Reading a minibinder's interface through its edits

The target is a thioredoxin domain-containing protein from Bacillaceae.

Target sequence: MKEISQDEIFLILNKNHTGLIYLYTPLCGTCQTASKILSVLEELLHVPIAQANLNYAPDLAINLSIESVPCLLIVIDGQIIEKLYAFHSVPYLYEKLNQWFDTKKVR

Starting binder: PLTLEEAAALILMALKAAGIISEEEAREKARRLRRRYGIEVEDPDALARRNRAKAREQFGMEVSEEDARRSAELFLHPQ

Predicted starting complex, target first:
């Protein structure tokens, strides 16, 4: 997953971009597992997932109402349509991300 | 803690066992994941047992011994 800054995240929102943004902190134990799940899903779905360390993004938690980490933001046309905090259902995560981002989906 | 290699095999098994991806899709994805992360040579039975335990532990997901072994063989030998 590509590391991005707080400014890059606000640019995604302000320029009405679409993408996936994973928020973590280095001392978050559950973030290690979430990071590995998302890296594999990024590879499987062919959809880039950006990541950001919330410790270096003090304005994000307030402005975007981030309740906890790990957190995956689903952004469509500059709008956060969903904030995912639960990473225990890999089938659910795969289908959720695939419904928004699959250019070659067959089910 | 999971390595990326371990996570790749585990996730592929979970998606196939849940019926979300077909076996053909699983082969394609296995080839891609092997290129991306590399693989140490592993025994399919050992990989299947580890992934079954991890799916229960991490995902609350019960995968049969037969399905876990099939996925392990597919991941190690996708051709």
């Amino acid at each position: 997953m590509k590391e991005i800054s707080q400014d890059e995240i606000f640019l995604i929102l302000n320029k009405n971009h679409t993408g996936l943004i994973y928020l973590y902190t280095p001392l978050c134990g559950t973030c290690q597992t979430a990071s590995k799940i998302l890296s594999v899903l990024e590879e499987l779905l062919h959809v880039p997932i950006a990541q950001a360390n919330l410790n270096y993004a003090p304005d994000l938690a307030i402005n975007l109402s981030i309740e906890s980490v790990p957190c995956l933001l689903i952004v469509i046309d500059g709008q956060i349509i969903e904030k995912l905090y639960a990473f225990h259902s890999v089938p659910y995560l795969y289908e959720k991300l695939n419904q928004w981002f699959d250019t070659k989906k067959v089910r | 803690p999971l390595t990326l290699e371990e996570a790749a095999a585990l996730i592929l098994m979970a998606l196939k066992a849940a019926g979300i991806i077909s076996e053909e899709e699983a082969r394609e994805k296995a080839r891609r994941l092997r290129r991306r992360y590399g693989i140490e040579v592993e025994d399919p039975d050992a990989l299947a047992r580890r992934n079954r335990a991890k799916a229960r532990e991490q995902f609350g997901m019960e995968v049969s011994e037969e399905d876990a072994r099939r996925s392990a063989e597919l991941f190690l030998h996708p051709q």

All structures and effects here come from a prediction model, not from measurement, and real binding may differ.

Q: In the starting design, the first lead, binder Leu33 in helix 2 rests against target Glu43 and Leu44, while Phe59 in helix 3 lies on target Ile37 and Val90. What does L33V/F59Q do?

A: Predicted binding is much weaker, and the model cannot place the binder reliably. Both edits remove nonpolar surface from the interface, so either could be responsible.

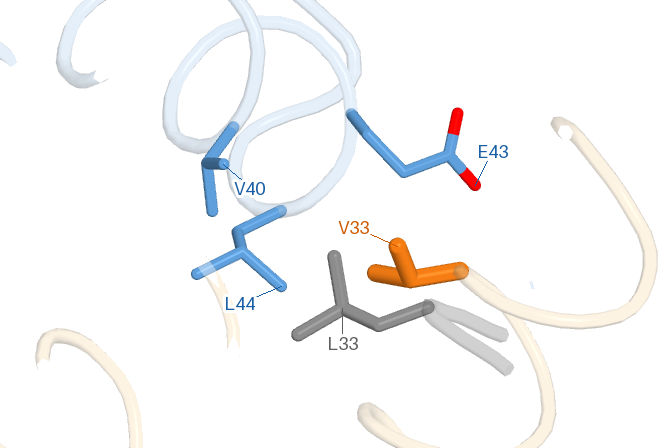
L33V near target Val40, Glu43 and Leu44, with the old side chain gray, the new one orange and target residues blue. The close-ups each come from a single predicted structure, whose polar contacts are dashed; some don't hold up in repeat predictions, and the text doesn't count them.

Q: Binder Leu15, in helix 1, touches target Val90 and Tyr94. How does L15F fare?

A: Predicted affinity is lower. The ring keeps those partners and also reaches target Leu41, Leu44 and Leu45, but binder Ala18 and Ile20 come away from target Pro91, and Ile20 from Glu95. The extra bulk may displace its neighbours.

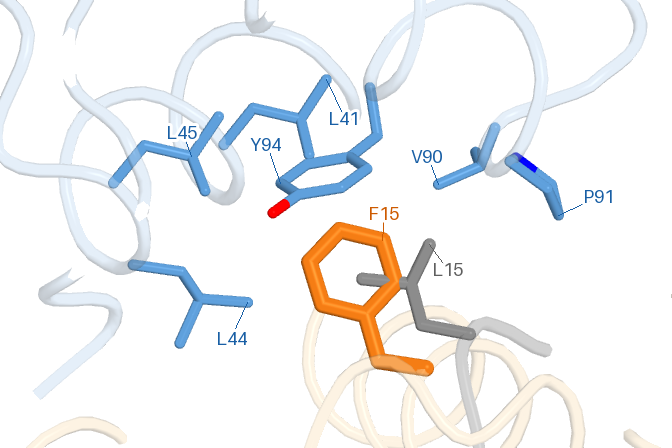
L15F with target Leu41, Leu44, Leu45, Val90, Pro91 and Tyr94.

Q: Binder Arg36, in helix 2, lies against target Glu43 and forms a salt bridge with it. What follows from R36W?

A: The design has far lower predicted affinity. Tryptophan still touches Glu43 without the salt bridge, and binder Leu15 leaves target Val90. A large, uncharged ring probably makes a poor neighbour for this acidic residue.

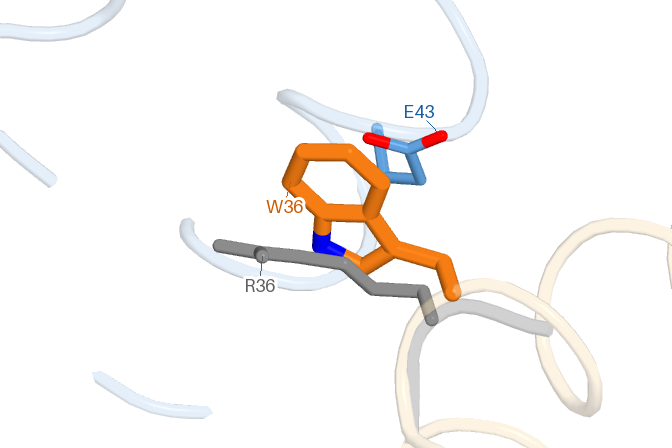
R36W beside target Glu43.

Q: The backbone of binder Leu2, in the opening loop, hydrogen-bonds to target Lys36, and binder Tyr37 in helix 2 hydrogen-bonds to the backbone of target Ser39. What happens with L2D/Y37N?

A: Predicted binding is far weaker, with no dependable arrangement of the complex. A backbone bond need not depend on the side chain, which casts some suspicion on Y37N, but the edits are not separated.

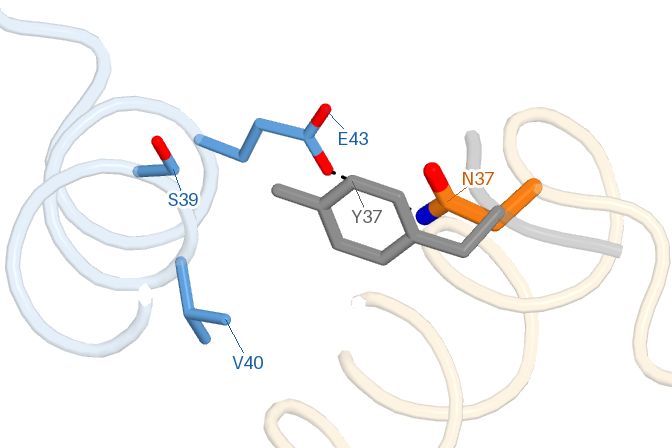
Y37N with target Ser39, Val40 and Glu43.

Q: Binder Ala8, in helix 1, touches target Val40, and binder Arg36 pairs with target Glu43. What comes of A8V/R36F?

A: This pair has lower predicted affinity. Both new residues keep the same partners, but the salt bridge goes. Binder Ala14 gains target Val90, while binder Leu4 loses target Lys36 and binder Arg32 no longer leans on target His46. Either edit could cause this shift.

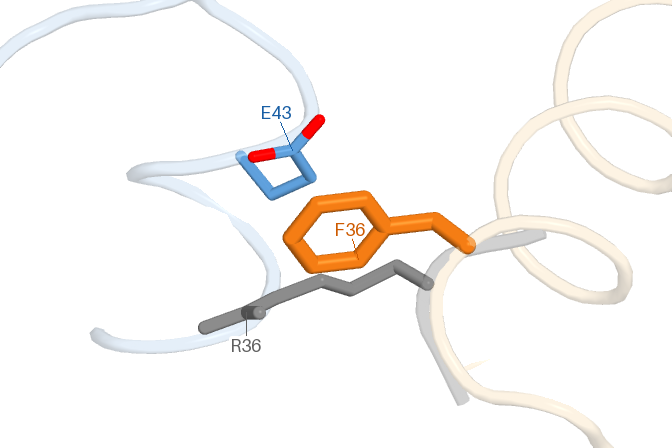
R36F beside target Glu43.

Q: Binder Tyr37 reaches the backbone of target Ser39. What is the effect of Y37Q alone?

A: Predicted binding is much weaker, and the binder's position becomes uncertain. Glutamine can also donate a hydrogen bond, so that ability alone seems insufficient here.

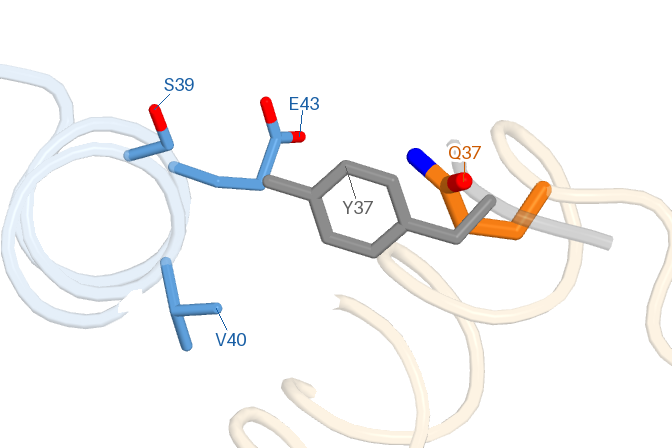
Y37Q, overlaid on the lead's pose, with target Ser39, Val40 and Glu43.

Q: Binder Ala7, in helix 1, only grazes target Lys36 and Val40. What does A7V bring?

A: Predicted affinity is lower. Valine settles against target Lys36 and Ile37, but binder Leu15 loses target Val90. Filling this gap may nudge the helix away farther along, and valine also favors helices less than alanine does.

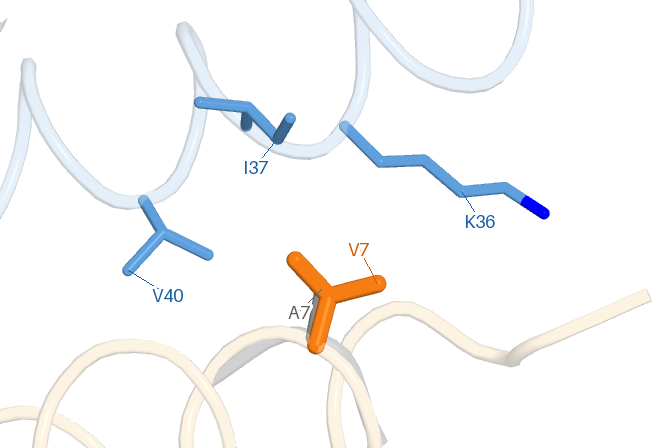
A7V with target Lys36, Ile37 and Val40.

Q: Binder Glu25, in helix 2, has no consistent target partner, while Tyr37 bonds to the backbone of target Ser39. How does E25H/Y37G turn out?

A: It gives far weaker predicted binding and no trustworthy pose. Glycine removes the ring and tends to loosen helices, making it the likelier cause, though E25H may contribute.

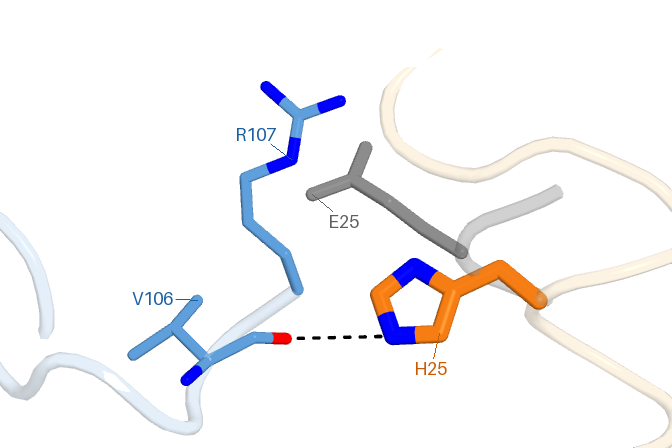
E25H with target Val106 and Arg107.

Q: Binder Lys29, in helix 2, rests on target Leu44, and binder Arg36 has its salt bridge to target Glu43. What about K29F/R36K?

A: Predicted affinity is higher, and this design becomes the current lead. Phe29 spans target Leu44 and Tyr94, plausibly a better setting for a ring than for a charge. Binder Lys36 stays against Glu43 with no salt bridge, so that bond appears dispensable. Binder Ala8 loses target Val40, and Leu33 loses Glu43. Neither edit can be credited alone.

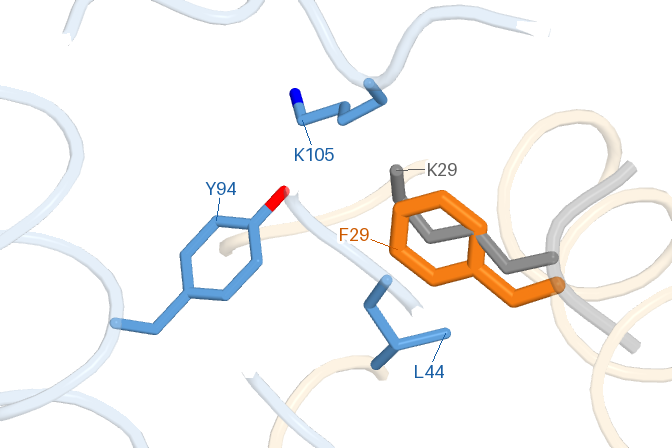
K29F with target Leu44, Tyr94 and Lys105.

Q: Binder Ile21, in the loop after helix 1, sits against target Tyr94. What does I21T do to the current lead?

A: Predicted binding is much weaker, and the model no longer docks the binder with confidence. Threonine is smaller and more polar, so it probably covers the tyrosine ring poorly.

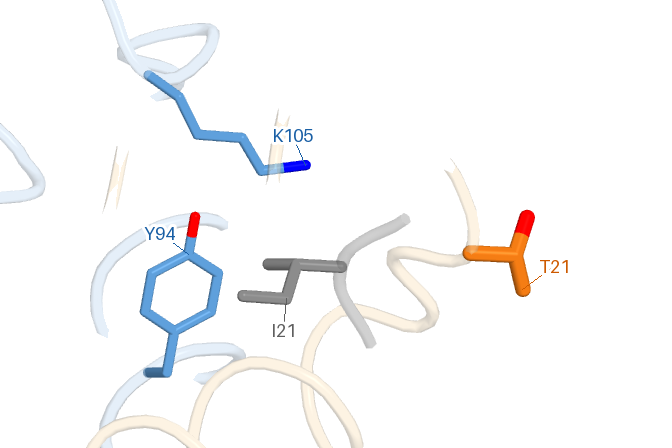
I21T, overlaid on the lead's pose, with target Tyr94 and Lys105.

Q: Binder Phe29 lies across target Leu44 and Tyr94, and Tyr37 still bonds to the backbone of target Ser39. What results from F29Y/Y37L?

A: Predicted affinity is far lower. Tyr29 keeps both partners and adds a hydrogen bond to Tyr94, but Leu37 finds no lasting contact. Helix 1 trades some contacts, and binder Arg32 loses part of its hold on target Glu43 and Leu44. The missing ring at binder position 37 is a plausible cause, though not an isolated one.

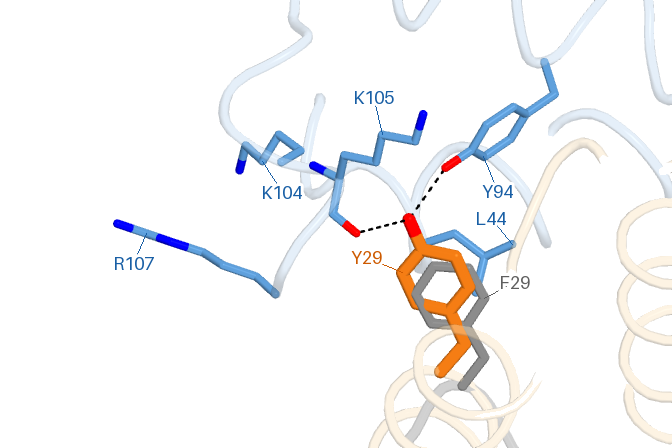
F29Y with target Leu44, Tyr94, Lys104, Lys105 and Arg107.

Q: With binder Phe29 on target Leu44 and Tyr94, how does F29W compare?

A: Its predicted binding is weaker. Tryptophan keeps both partners, and binder Leu33 even gains target Val40 and Glu43. The contacts do not explain the decline.

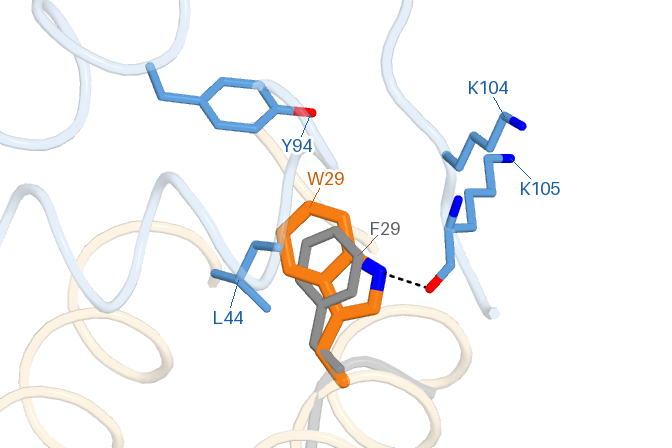
F29W with target Leu44, Tyr94, Lys104 and Lys105.

Q: In helix 2 of the current lead, Arg32 hydrogen-bonds to target His46 and the backbones of Glu43 and Leu44, and also rests on Leu44 and His46. Binder Lys36 touches target Glu43. What does R32H/K36H change?

A: Predicted affinity is lower. Both histidines touch and hydrogen-bond to Glu43, and binder Ala8 regains target Val40, but the links from position 32 to Leu44 and His46 vanish. Histidine is shorter and mostly uncharged, so lost reach or lost charge could be the reason.

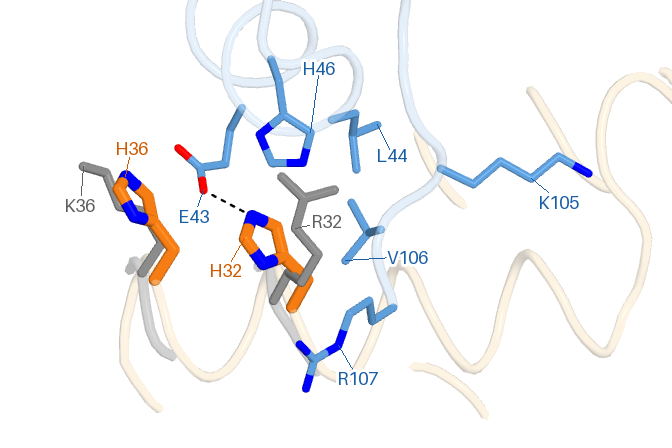
R32H/K36H with target Glu43, Leu44 and His46.

Q: Binder Glu28, in helix 2, just brushes target Arg107, and Phe59 now touches target Ile37, His88 and Val90. Where does E28Q/F59Y leave the design?

A: It ends up with much weaker predicted binding. Gln28 only skims target Val106, and Tyr59 keeps His88 and Val90 but loses Ile37. Binder Arg32 stops resting on target Leu44, although binder Lys36 gains a salt bridge to target Glu43. A hydroxyl may suit the nonpolar site around Phe59 badly, but E28Q could also matter.

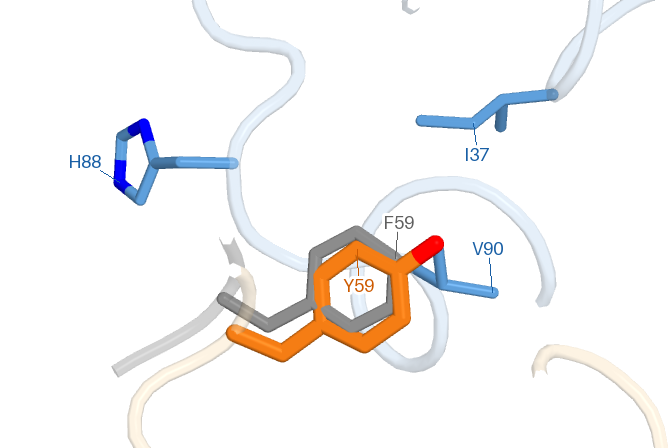
F59Y with target Ile37, His88 and Val90.

Q: Binder Tyr37 donates its hydrogen bond to the backbone of target Ser39. What happens with Y37F?

A: Predicted binding is stronger, making this the current lead. The hydrogen bond disappears and the ring lies against target Val40 and Glu43, while binder Phe59 loses target His88. Since designs with asparagine, glutamine, glycine or leucine here all fare poorly, the aromatic ring seems to be what this position needs.

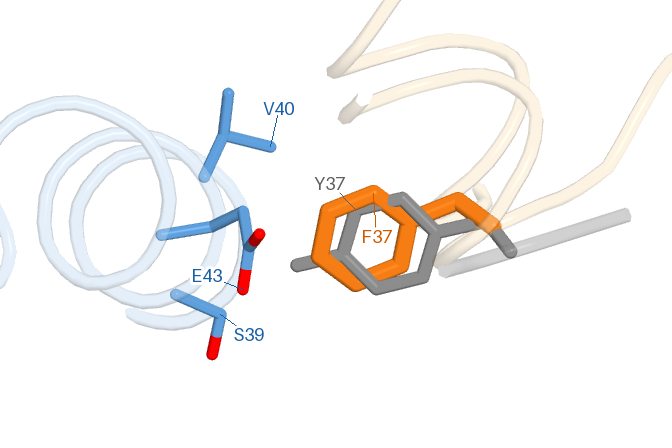
Y37F with target Ser39, Val40 and Glu43.

Q: Binder Ile11, in helix 1, sits among target Ile37, Val40 and Val90. What is the result of I11V?

A: Predicted affinity is far lower. Valine keeps the same partners and binder Ala14 gains target Val90, but binder Phe37 loses target Glu43. One carbon less may leave the site underfilled, although the contacts hardly account for so large an effect.

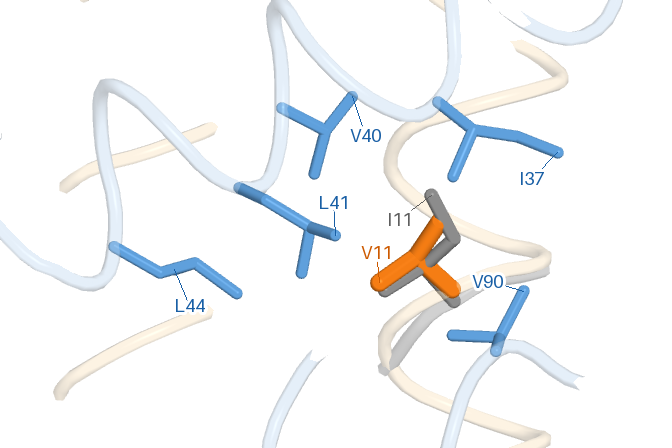
I11V with target Ile37, Val40, Leu41, Leu44 and Val90.

The best design overall carries K29F/R36K/Y37F. Its interface is modelled with confidence, and its predicted affinity is far higher than that of the starting binder.

Final binder: PLTLEEAAALILMALKAAGIISEEEAREFARRLRRKFGIEVEDPDALARRNRAKAREQFGMEVSEEDARRSAELFLHPQ

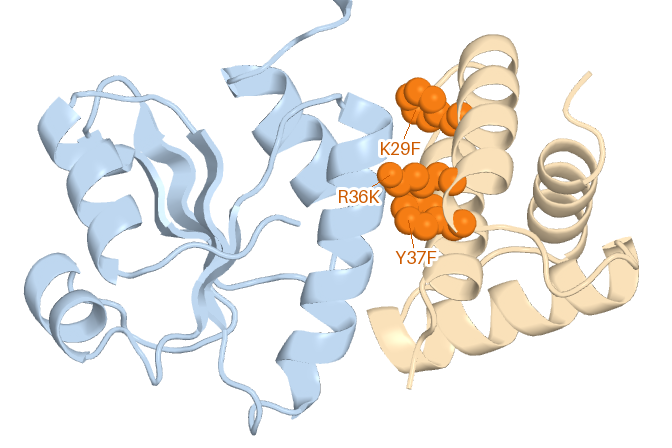
The final complex, with the target pale blue, the binder pale orange and side chains that differ from the start as orange spheres.

For this target, the predictions favor closely fitted nonpolar side chains over its Ile37, Val40, Leu44, Val90 and Tyr94. On the binder, that means isoleucine at 11 and 21, leucine at 15 and phenylalanine at 37, each preferred in a direct comparison, and phenylalanine over tryptophan at 29. Binder Leu33 and Phe59 also look worth keeping, though they are only changed alongside other residues.

Around target Glu43 and His46, the predictions favor long, positively charged side chains, as in binder Arg32 and Lys36, with no requirement for a salt bridge. They argue against extra bulk at binder positions 7 and 15, a smaller residue at 11 or 21, rings at 36 and the loss of the ring at 37. Added contacts or hydrogen bonds do not by themselves mean stronger predicted binding.